# Mutating a nanobody against XisI

The target is the XisI protein from Spirosoma: MDTVSHYRQLIRHQLTEYASYSVGQPVRDDVVFDSDRDRYMLVSMGWDGLKHIVQPIIRIDIIDEKVWVQEDNTDRSVTDALVAAGIPKQAIVLGFHPEHLRQHTGYAVS

The starting nanobody, numbered sequentially rather than by an antibody scheme: QVQLQESGGGLVQPGGSLRLSCAASGSIRYRHDMGWYRQAPGKQREPVAISLKFQGEIYAEPVKGRFTISRDNAQNKVYLQMNSLKPEDTAVYYCWLFSSSLRSDSWGQGTQVTVSS

The two are predicted to dock like this:
């Protein structure tokens, strides 16, 4: 399995695991995967009382063989989970930070 | 829409200390990058200390070891403890917040810090 195919597998696994934490709750986290374009999302869906929730929680893209964490609205950093699963920091860009701050994080800048 | 309100600025002698506080209010649902920038007369606004969403703290080189940023995520507050103050620390200090969800910055109105004998 090549490096990027391995990243796809790890990303899908991690997002599926995050979705499993809300099983049985009225607001559920569901995954949306577009493997052809390398766009991966975890989205909160459901009803909180009278409020209809449709909200992105995590968005991960693969761009030029790097893993872009574009959004992480969790209490448990998905970036930490990806590193623990074996994706090197140099292959991860923290897209949720302004560009000028990325050089200070120990992750790739682009 | 997020509003930021700073407090704690003032006049202090060299070697003294100040603690800045910033309260964020408004539509705040998730963790944010928060921190402090400063602008001295005739200079560009520059980062001082940033508490990153998940990745710890960044300090500008001139303030490392002297300034400490901390935050209270439950109350959406950020603090800057400024010790061993020097005249070159004289500036207007701005609270800053970046929402990755909104892809936008919010800025406070600023608080003056003056270090002078």
């Amino acid at each position: 399995m090549d490096t990027v195919s391995h990243y796809r597998q790890l990303i899908r696994h991690q997002l599926t695991e995050y979705a499993s934490y809300s099983v049985g709750q009225p607001v559920r986290d569901d995954v949306v995967f577009d493997s052809d374009r390398d766009r991966y999302m975890l989205v909160s869906m459901g009803w909180d009382g009278l409020k209809h929730i449709v909200q992105p929680i995590i968005r991960i893209d693969i761009i030029d063989e790097k893993v872009w964490v574009q959004e992480d609205n969790t209490d448990r950093s998905v970036t930490d989970a990806l590193v623990a699963a074996g994706i090197p920091k140099q292959a991860i860009v923290l897209g949720f930070h302004p560009e000028h701050l990325r050089q200070h994080t120990g992750y790739a800048v682009s | 829409q997020v509003q930021l309100q700073e407090s704690g600025g003032g006049l202090v002698q060299p070697g003294g200390s100040l603690r800045l506080s910033c309260a964020a209010s408004g539509s705040i649902r998730y963790r944010h990058d928060m921190g402090w920038y400063r602008q001295a007369p005739g200079k560009q606004r520059e980062p001082v200390a940033i508490s990153l969403k998940f990745q710890g703290e960044i300090y500008a080189e001139p303030v490392k070891g002297r300034f400490t940023i901390s935050r209270d995520n439950a109350q959406n507050k950020v603090y800057l403890q400024m010790n061993s103050l020097k005249p070159e620390d004289t500036a207007v200090y701005y609270c800053w917040l970046f929402s990755s969800s909104l892809r936008s910055d919010s800025w406070g109105q600023g608080t003056q810090v003056t270090v002078s004998s």

All structures and binding effects here are model predictions, and experiments might show something different.

Design 1. Q: The binder changes arginine 31 to proline and serine 100 to tyrosine. Arg31 grazes target Asp75, while Ser100 hydrogen-bonds to target Glu71 and rests against Phe96. Which way does predicted binding move? A: Sharply downward, with no reliable pose. Proline may distort CDR1, or tyrosine may crowd the interface.

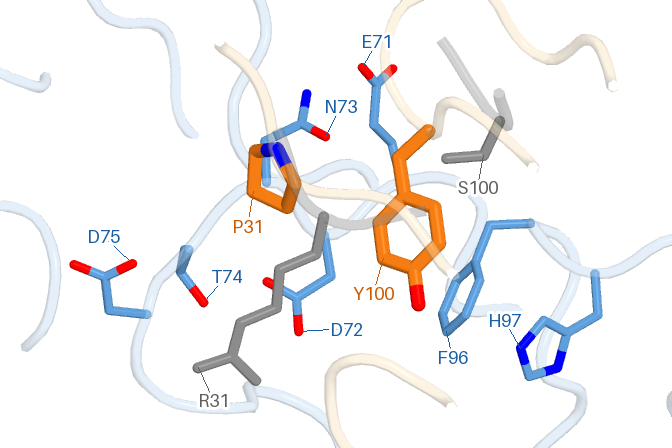
Arginine 31 to proline and serine 100 to tyrosine near target Glu71, Asp75 and Phe96, with old side chains gray, new ones orange and target residues blue. Each close-up shows one of several predicted models, with close polar atoms joined by dashes; some don't hold up in repeat predictions, and the text doesn't count them.

Design 2. Q: The mutations are arginine 29 to leucine, tyrosine 30 to isoleucine and serine 100 to glycine. Arg29 and Tyr30 hydrogen-bond to target Gln55, and Ser100 to target Glu71. Does binding survive intact? A: No, it is predicted to weaken greatly, and the placement becomes uncertain. None of the replacement side chains can hydrogen-bond, which may contribute.

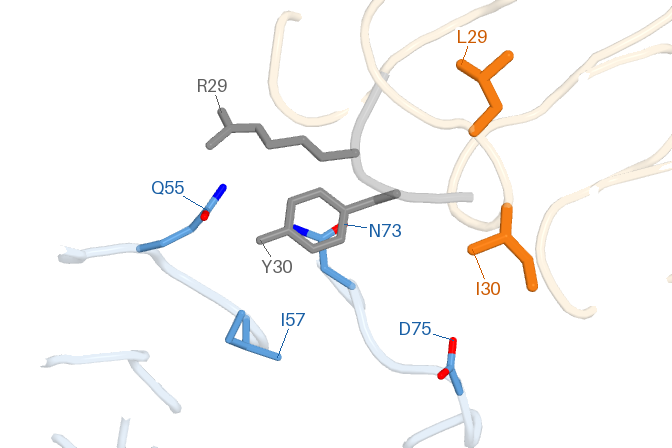
Arginine 29 to leucine and tyrosine 30 to isoleucine, overlaid on the baseline pose near target Gln55 and Asn73.

Design 3. Q: In CDR3, we change serine 100 to asparagine and serine 101 to threonine. Both serines hydrogen-bond to target Glu71, Ser101 through its backbone. Is affinity gained or lost? A: Predicted affinity falls steeply, and no convincing complex forms. Both replacements are polar but larger, so space may be tight.

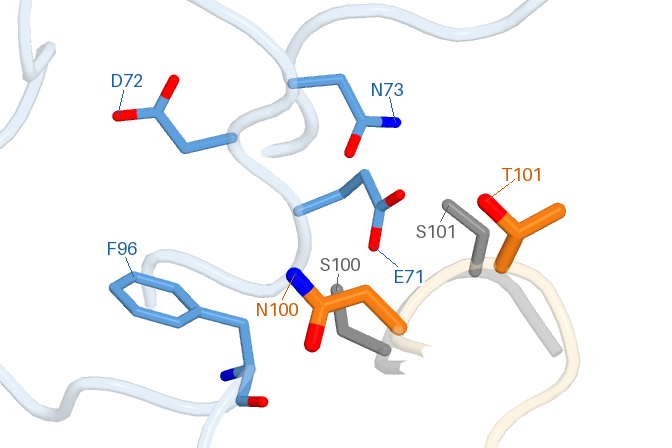
Serine 100 to asparagine and serine 101 to threonine near target Glu71 and Phe96.

Design 4. Q: In CDR2, we change lysine 53 to arginine. The lysine forms a salt bridge with target Glu71, hydrogen-bonds to Asp72, Asn73 and His97, and packs against Phe96. How does affinity compare with the baseline? A: It is predicted to be lower. Arginine keeps the salt bridge but loses target Phe96 and His97, suggesting a poorer fit in these surroundings.

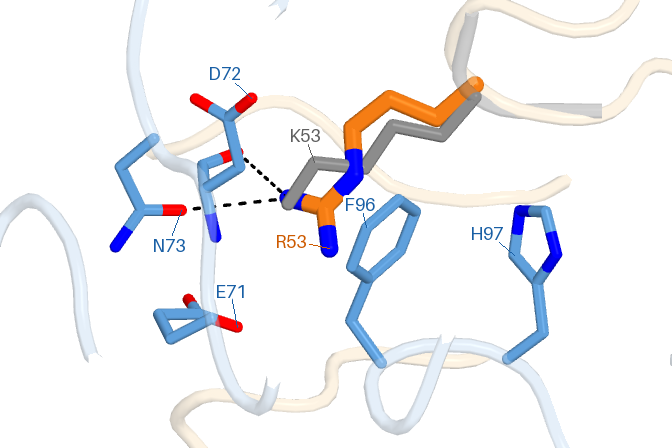
Lysine 53 to arginine among target Glu71, Asp72, Phe96 and His97.

Design 5. Q: This design changes arginine 29 to threonine, aspartate 33 to serine and leucine 52 to tyrosine. Arg29 hydrogen-bonds to target Gln55, and Asp33 to target His97, which Leu52 also touches. Should the combination be avoided? A: Yes, predicted binding drops heavily, leaving no trustworthy pose. Lost polar contacts or tyrosine's bulk could be responsible.

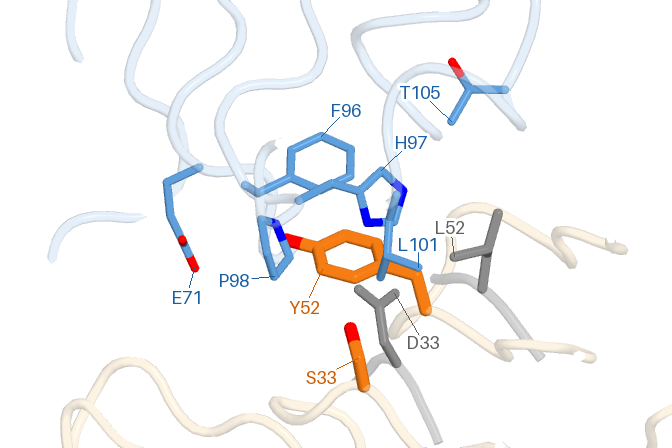
Leucine 52 to tyrosine and aspartate 33 to serine near target His97 and Pro98.

Design 6. Q: We combine tyrosine 30 to arginine, lysine 53 to arginine and glutamine 55 to valine. Tyr30 touches target Gln55 and Asn73, Lys53 pairs with target Glu71, and binder Gln55 contacts target Leu94, His97 and Thr105. Which way does predicted binding move? A: Upward, making this the baseline. Arg30 has no stable contact, but binder Arg31 gains backbone partners in target Asn73 and Thr74. Val55 packs against target His97 and Thr105. Arg53 now keeps target Phe96 and His97, so its fit seems to depend on the accompanying mutations.

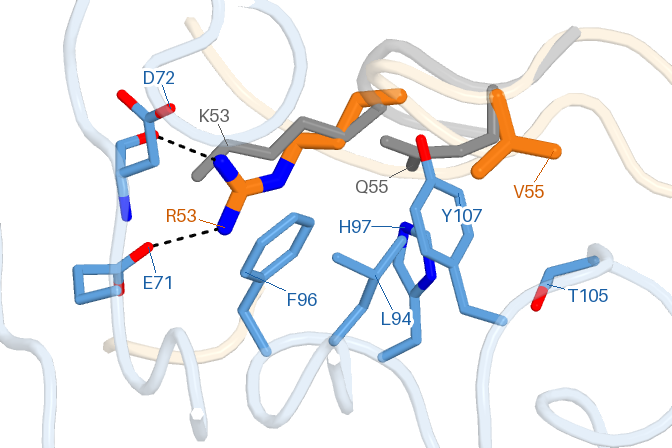
Lysine 53 to arginine and glutamine 55 to valine near target Glu71, His97 and Thr105.

Design 7. Q: We change arginine 31 to lysine. The arginine hydrogen-bonds to the backbone of target Asn73 and Thr74 and forms a salt bridge with Asp75. Does binding survive intact? A: Yes, predicted binding is about the same, and the baseline stays. Lysine keeps the salt bridge and the bond to target Thr74, which apparently suffices.

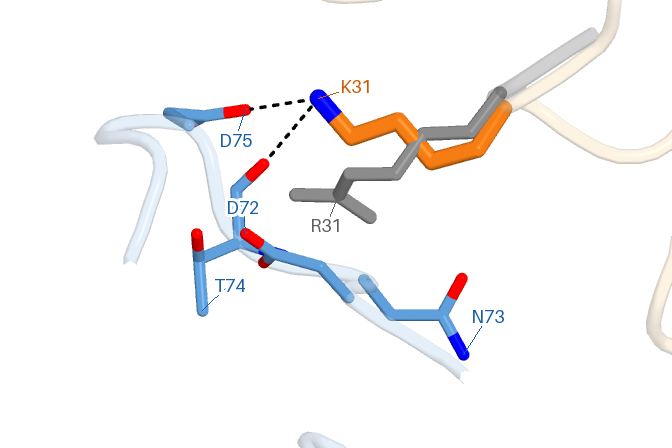
Arginine 31 to lysine beside target Asn73, Thr74 and Asp75.

Design 8. Q: The mutations are phenylalanine 54 to histidine and serine 100 to threonine. Phe54 packs against target Asp72, Ser77 and Phe96, and Ser100 hydrogen-bonds to target Glu71. Is affinity gained or lost? A: Lost, the model predicts. His54 keeps its packing, and both replacements find target backbone hydrogen bonds. However, Thr100 merely touches target Glu71, and that missing bond may be the cost.

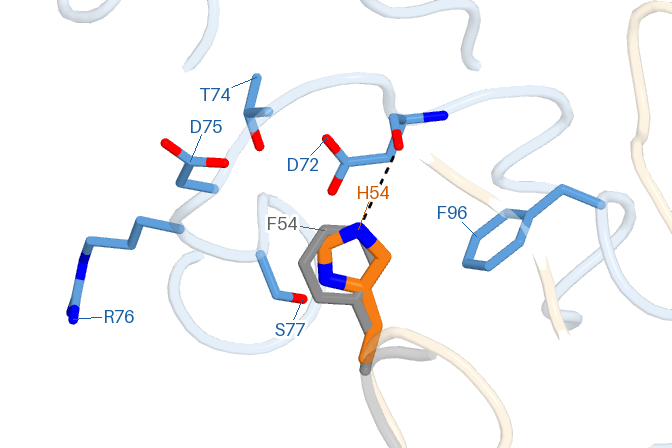
Phenylalanine 54 to histidine near target Asp72, Ser77 and Phe96.

Design 9. Q: We change serine 101 to tyrosine. The serine now only brushes target Glu71. How does affinity compare with the baseline? A: Predicted affinity is lower. Tyrosine finds no lasting partner, and the contacts do little to explain the decline.

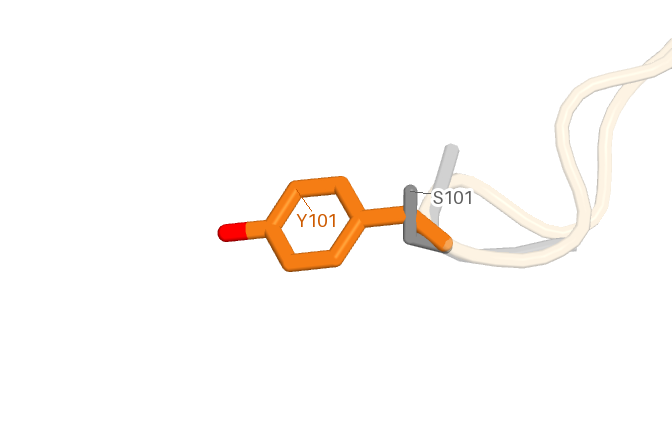
Serine 101 to tyrosine, with no target residue close enough to draw.

Design 10. Q: We change glycine 56 to proline, at a CDR2 position with no stable target contact. Should this be avoided? A: No, it boosts predicted binding and becomes the baseline. Proline makes no lasting contact either, but neighboring Val55 now reaches target Tyr107. Its ring restricts the backbone and may hold the loop in a useful shape.

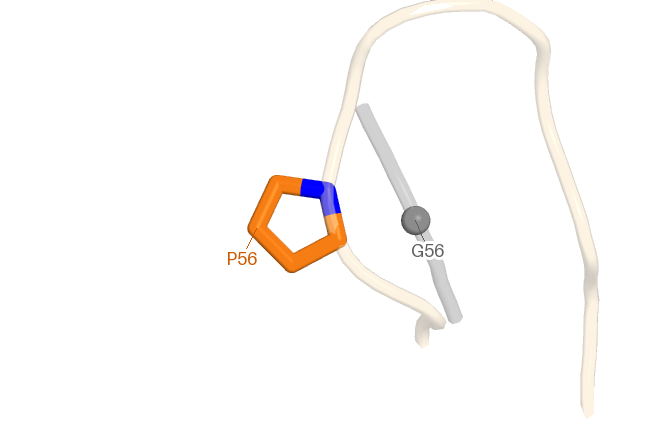
Glycine 56 to proline, with no target residue within drawing range.

Design 11. Q: The mutations are arginine 29 to isoleucine and serine 99 to aspartate. Neither residue holds a steady target contact. Which way does predicted binding move? A: Upward, and both carry forward into the baseline. Neither replacement engages the target. Elsewhere, binder Leu52 gains target Pro98, binder Arg31 loses its backbone partners, and binder Arg103 approaches the like-charged target Arg102. These mixed shifts leave the gain unexplained.

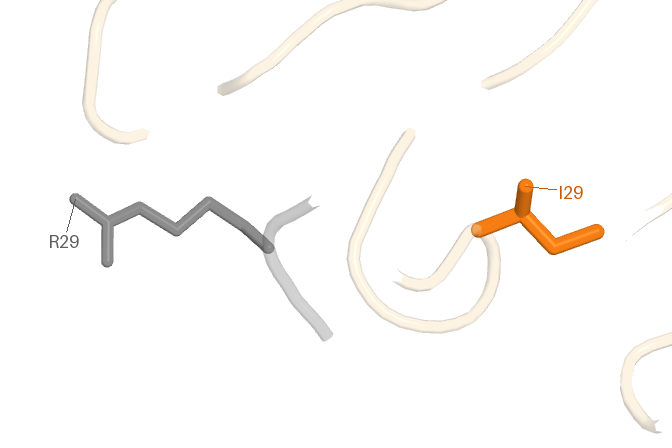
Arginine 29 to isoleucine, with the earlier binder overlaid on the variant's pose and no target residue nearby.

Design 12. Q: We change arginine 103 to tyrosine. The arginine hydrogen-bonds to the backbone of target Gly95 and His97 and lies near Arg102. Does binding survive intact? A: Yes, it is predicted to stay roughly level, so the baseline stands. Tyrosine bonds to the backbone of target Glu99 instead. Relief from charge repulsion may offset the lost bonds.

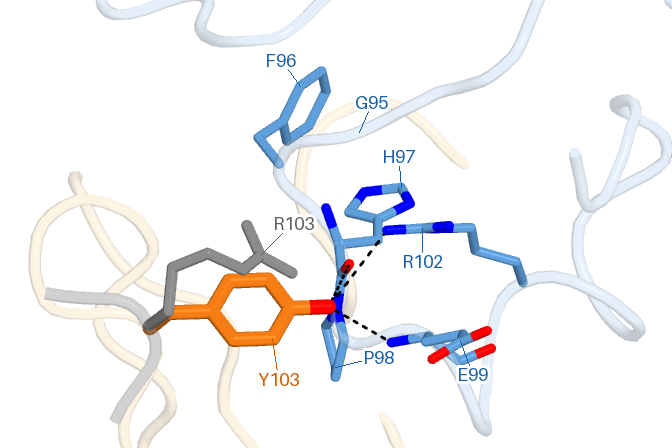
Arginine 103 to tyrosine near target Gly95, His97, Glu99 and Arg102.

Design 13. Q: We combine phenylalanine 98 to glutamine, serine 101 to lysine and arginine 103 to lysine. Phe98 packs against target Pro98, Ser101 hydrogen-bonds to target Glu71, and Arg103 to the target backbone. Is affinity gained or lost? A: The predicted loss is large. Gln98 still touches target Pro98, and Lys103 forms a salt bridge with target Glu71. But binder positions 100 and 101 both release that glutamate, probably a poor trade.

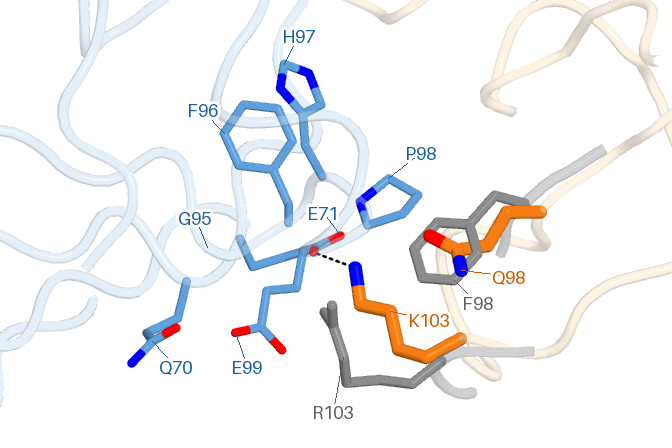
Phenylalanine 98 to glutamine and arginine 103 to lysine near target Glu71 and Pro98.

Design 14. Q: The mutations are aspartate 33 to leucine, phenylalanine 54 to tyrosine and isoleucine 58 to asparagine. Asp33 skims target residues 96 to 98, Phe54 packs against target Asp72, Ser77 and Phe96, and Ile58 against target His104. How does affinity compare with the baseline? A: It is predicted to be far lower. Leu33 adds packing, Tyr54 adds hydrogen bonds and Asn58 keeps its partner. Yet binder Leu52, Val55 and Ser100 lose target Pro98, His97 and Glu71 respectively, suggesting a disturbed fit.

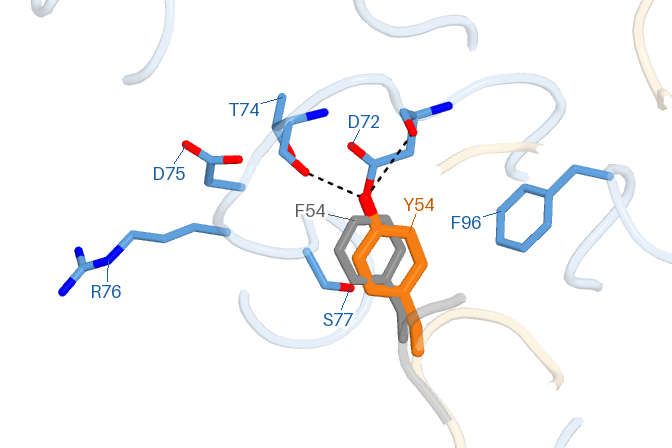
Phenylalanine 54 to tyrosine near target Asp72, Thr74 and Phe96.

Design 15. Q: We change serine 100 to arginine. The serine hydrogen-bonds to target Glu71 and rests against Phe96. Should this be avoided? A: Yes, predicted binding plunges. Arg100 bonds to the backbone of target Asp72 instead of pairing with Glu71, and binder Arg53 loses its salt bridge. Serine's small size and hydroxyl probably both matter, consistent with every replacement tried here.

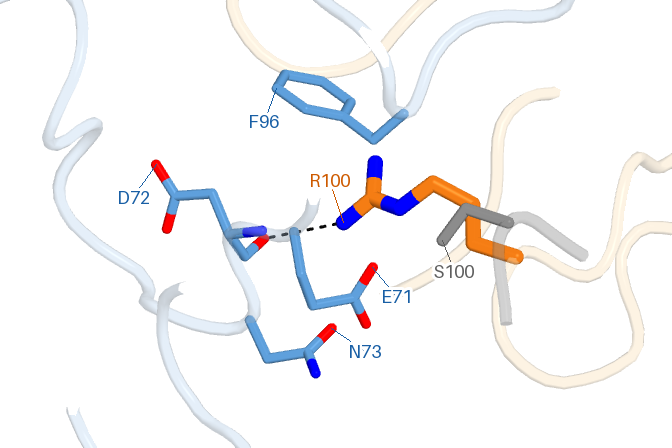
Serine 100 to arginine near target Glu71, Asp72 and Phe96.

Design 16. Q: We combine leucine 52 to asparagine, arginine 53 to leucine and isoleucine 58 to arginine. Leu52 packs against target His97, Pro98 and Leu101, Arg53 pairs with target Glu71, and Ile58 touches target His104. Which way does predicted binding move? A: Steeply downward, with no dependable pose. Removing a salt bridge while making two nonpolar contact residues polar plausibly undermines CDR2.

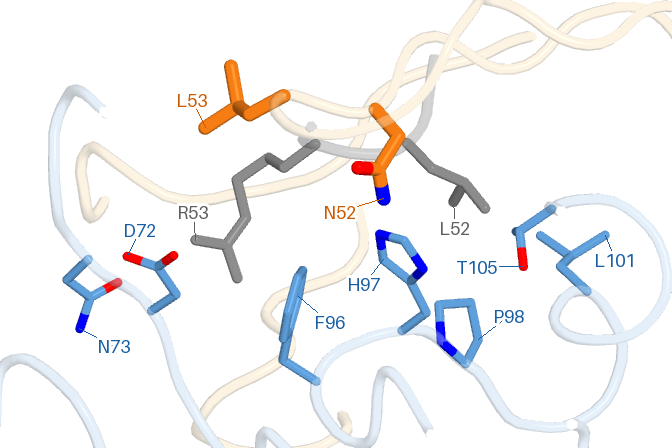
Leucine 52 to asparagine and arginine 53 to leucine, overlaid on the baseline pose near target Phe96, His97 and Leu101.

Design 17. Q: We change phenylalanine 98 to tyrosine, where the binder's ring packs against target Pro98. Does binding survive intact? A: Yes, the prediction barely changes, and the baseline remains. Tyrosine keeps that contact, so the shared aromatic ring seems sufficient.

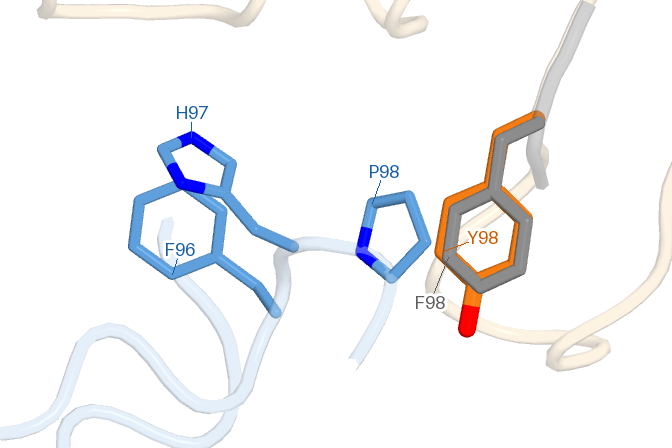
Phenylalanine 98 to tyrosine beside target Pro98.

Design 18. Q: The mutations are aspartate 33 to phenylalanine, leucine 52 to asparagine and valine 55 to aspartate. All three lie by target His97, Asp33 only loosely; Leu52 also covers target Pro98 and Leu101, and Val55 target Thr105. Is affinity gained or lost? A: Predicted affinity falls drastically, and the model cannot settle on a pose. Burying polar groups or accommodating the added ring could be costly.

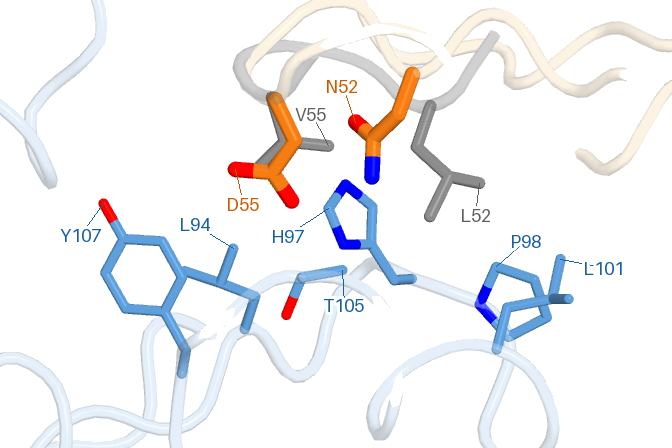
Leucine 52 to asparagine and valine 55 to aspartate, overlaid on the baseline pose near target His97, Leu101 and Thr105.

The best overall is design 11, predicted to bind far better than the start, with a confidently modelled interface. It carries Ile29, Arg30, Arg53, Val55, Pro56 and Asp99.

Its sequence is: QVQLQESGGGLVQPGGSLRLSCAASGSIIRRHDMGWYRQAPGKQREPVAISLRFVPEIYAEPVKGRFTISRDNAQNKVYLQMNSLKPEDTAVYYCWLFDSSLRSDSWGQGTQVTVSS

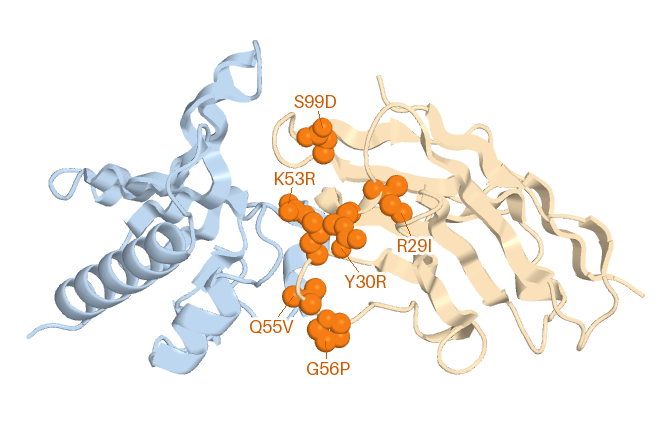
The final complex, with the target pale blue, the binder pale orange and side chains that differ from the start as orange spheres.

So what does XisI want? Around target Glu71, the predictions favor a positive side chain at binder position 53 and small serines at 100 and 101. Along target Phe96 to Thr105, they favor nonpolar packing from binder Leu52, Phe54, Val55 and Ile58, plus an aromatic ring at 98, though evidence for the first four comes from combined mutations. Binder Trp96 and Tyr37, both untested, add packing against target Pro98 and Leu101 and a hydrogen bond to target His100.

Proline is favored at binder position 56, while 31 tolerates lysine and 103 tolerates tyrosine. The predictions argue against enlarging either serine, making the CDR2 packing residues polar, or adding contacts at the expense of those with target Glu71.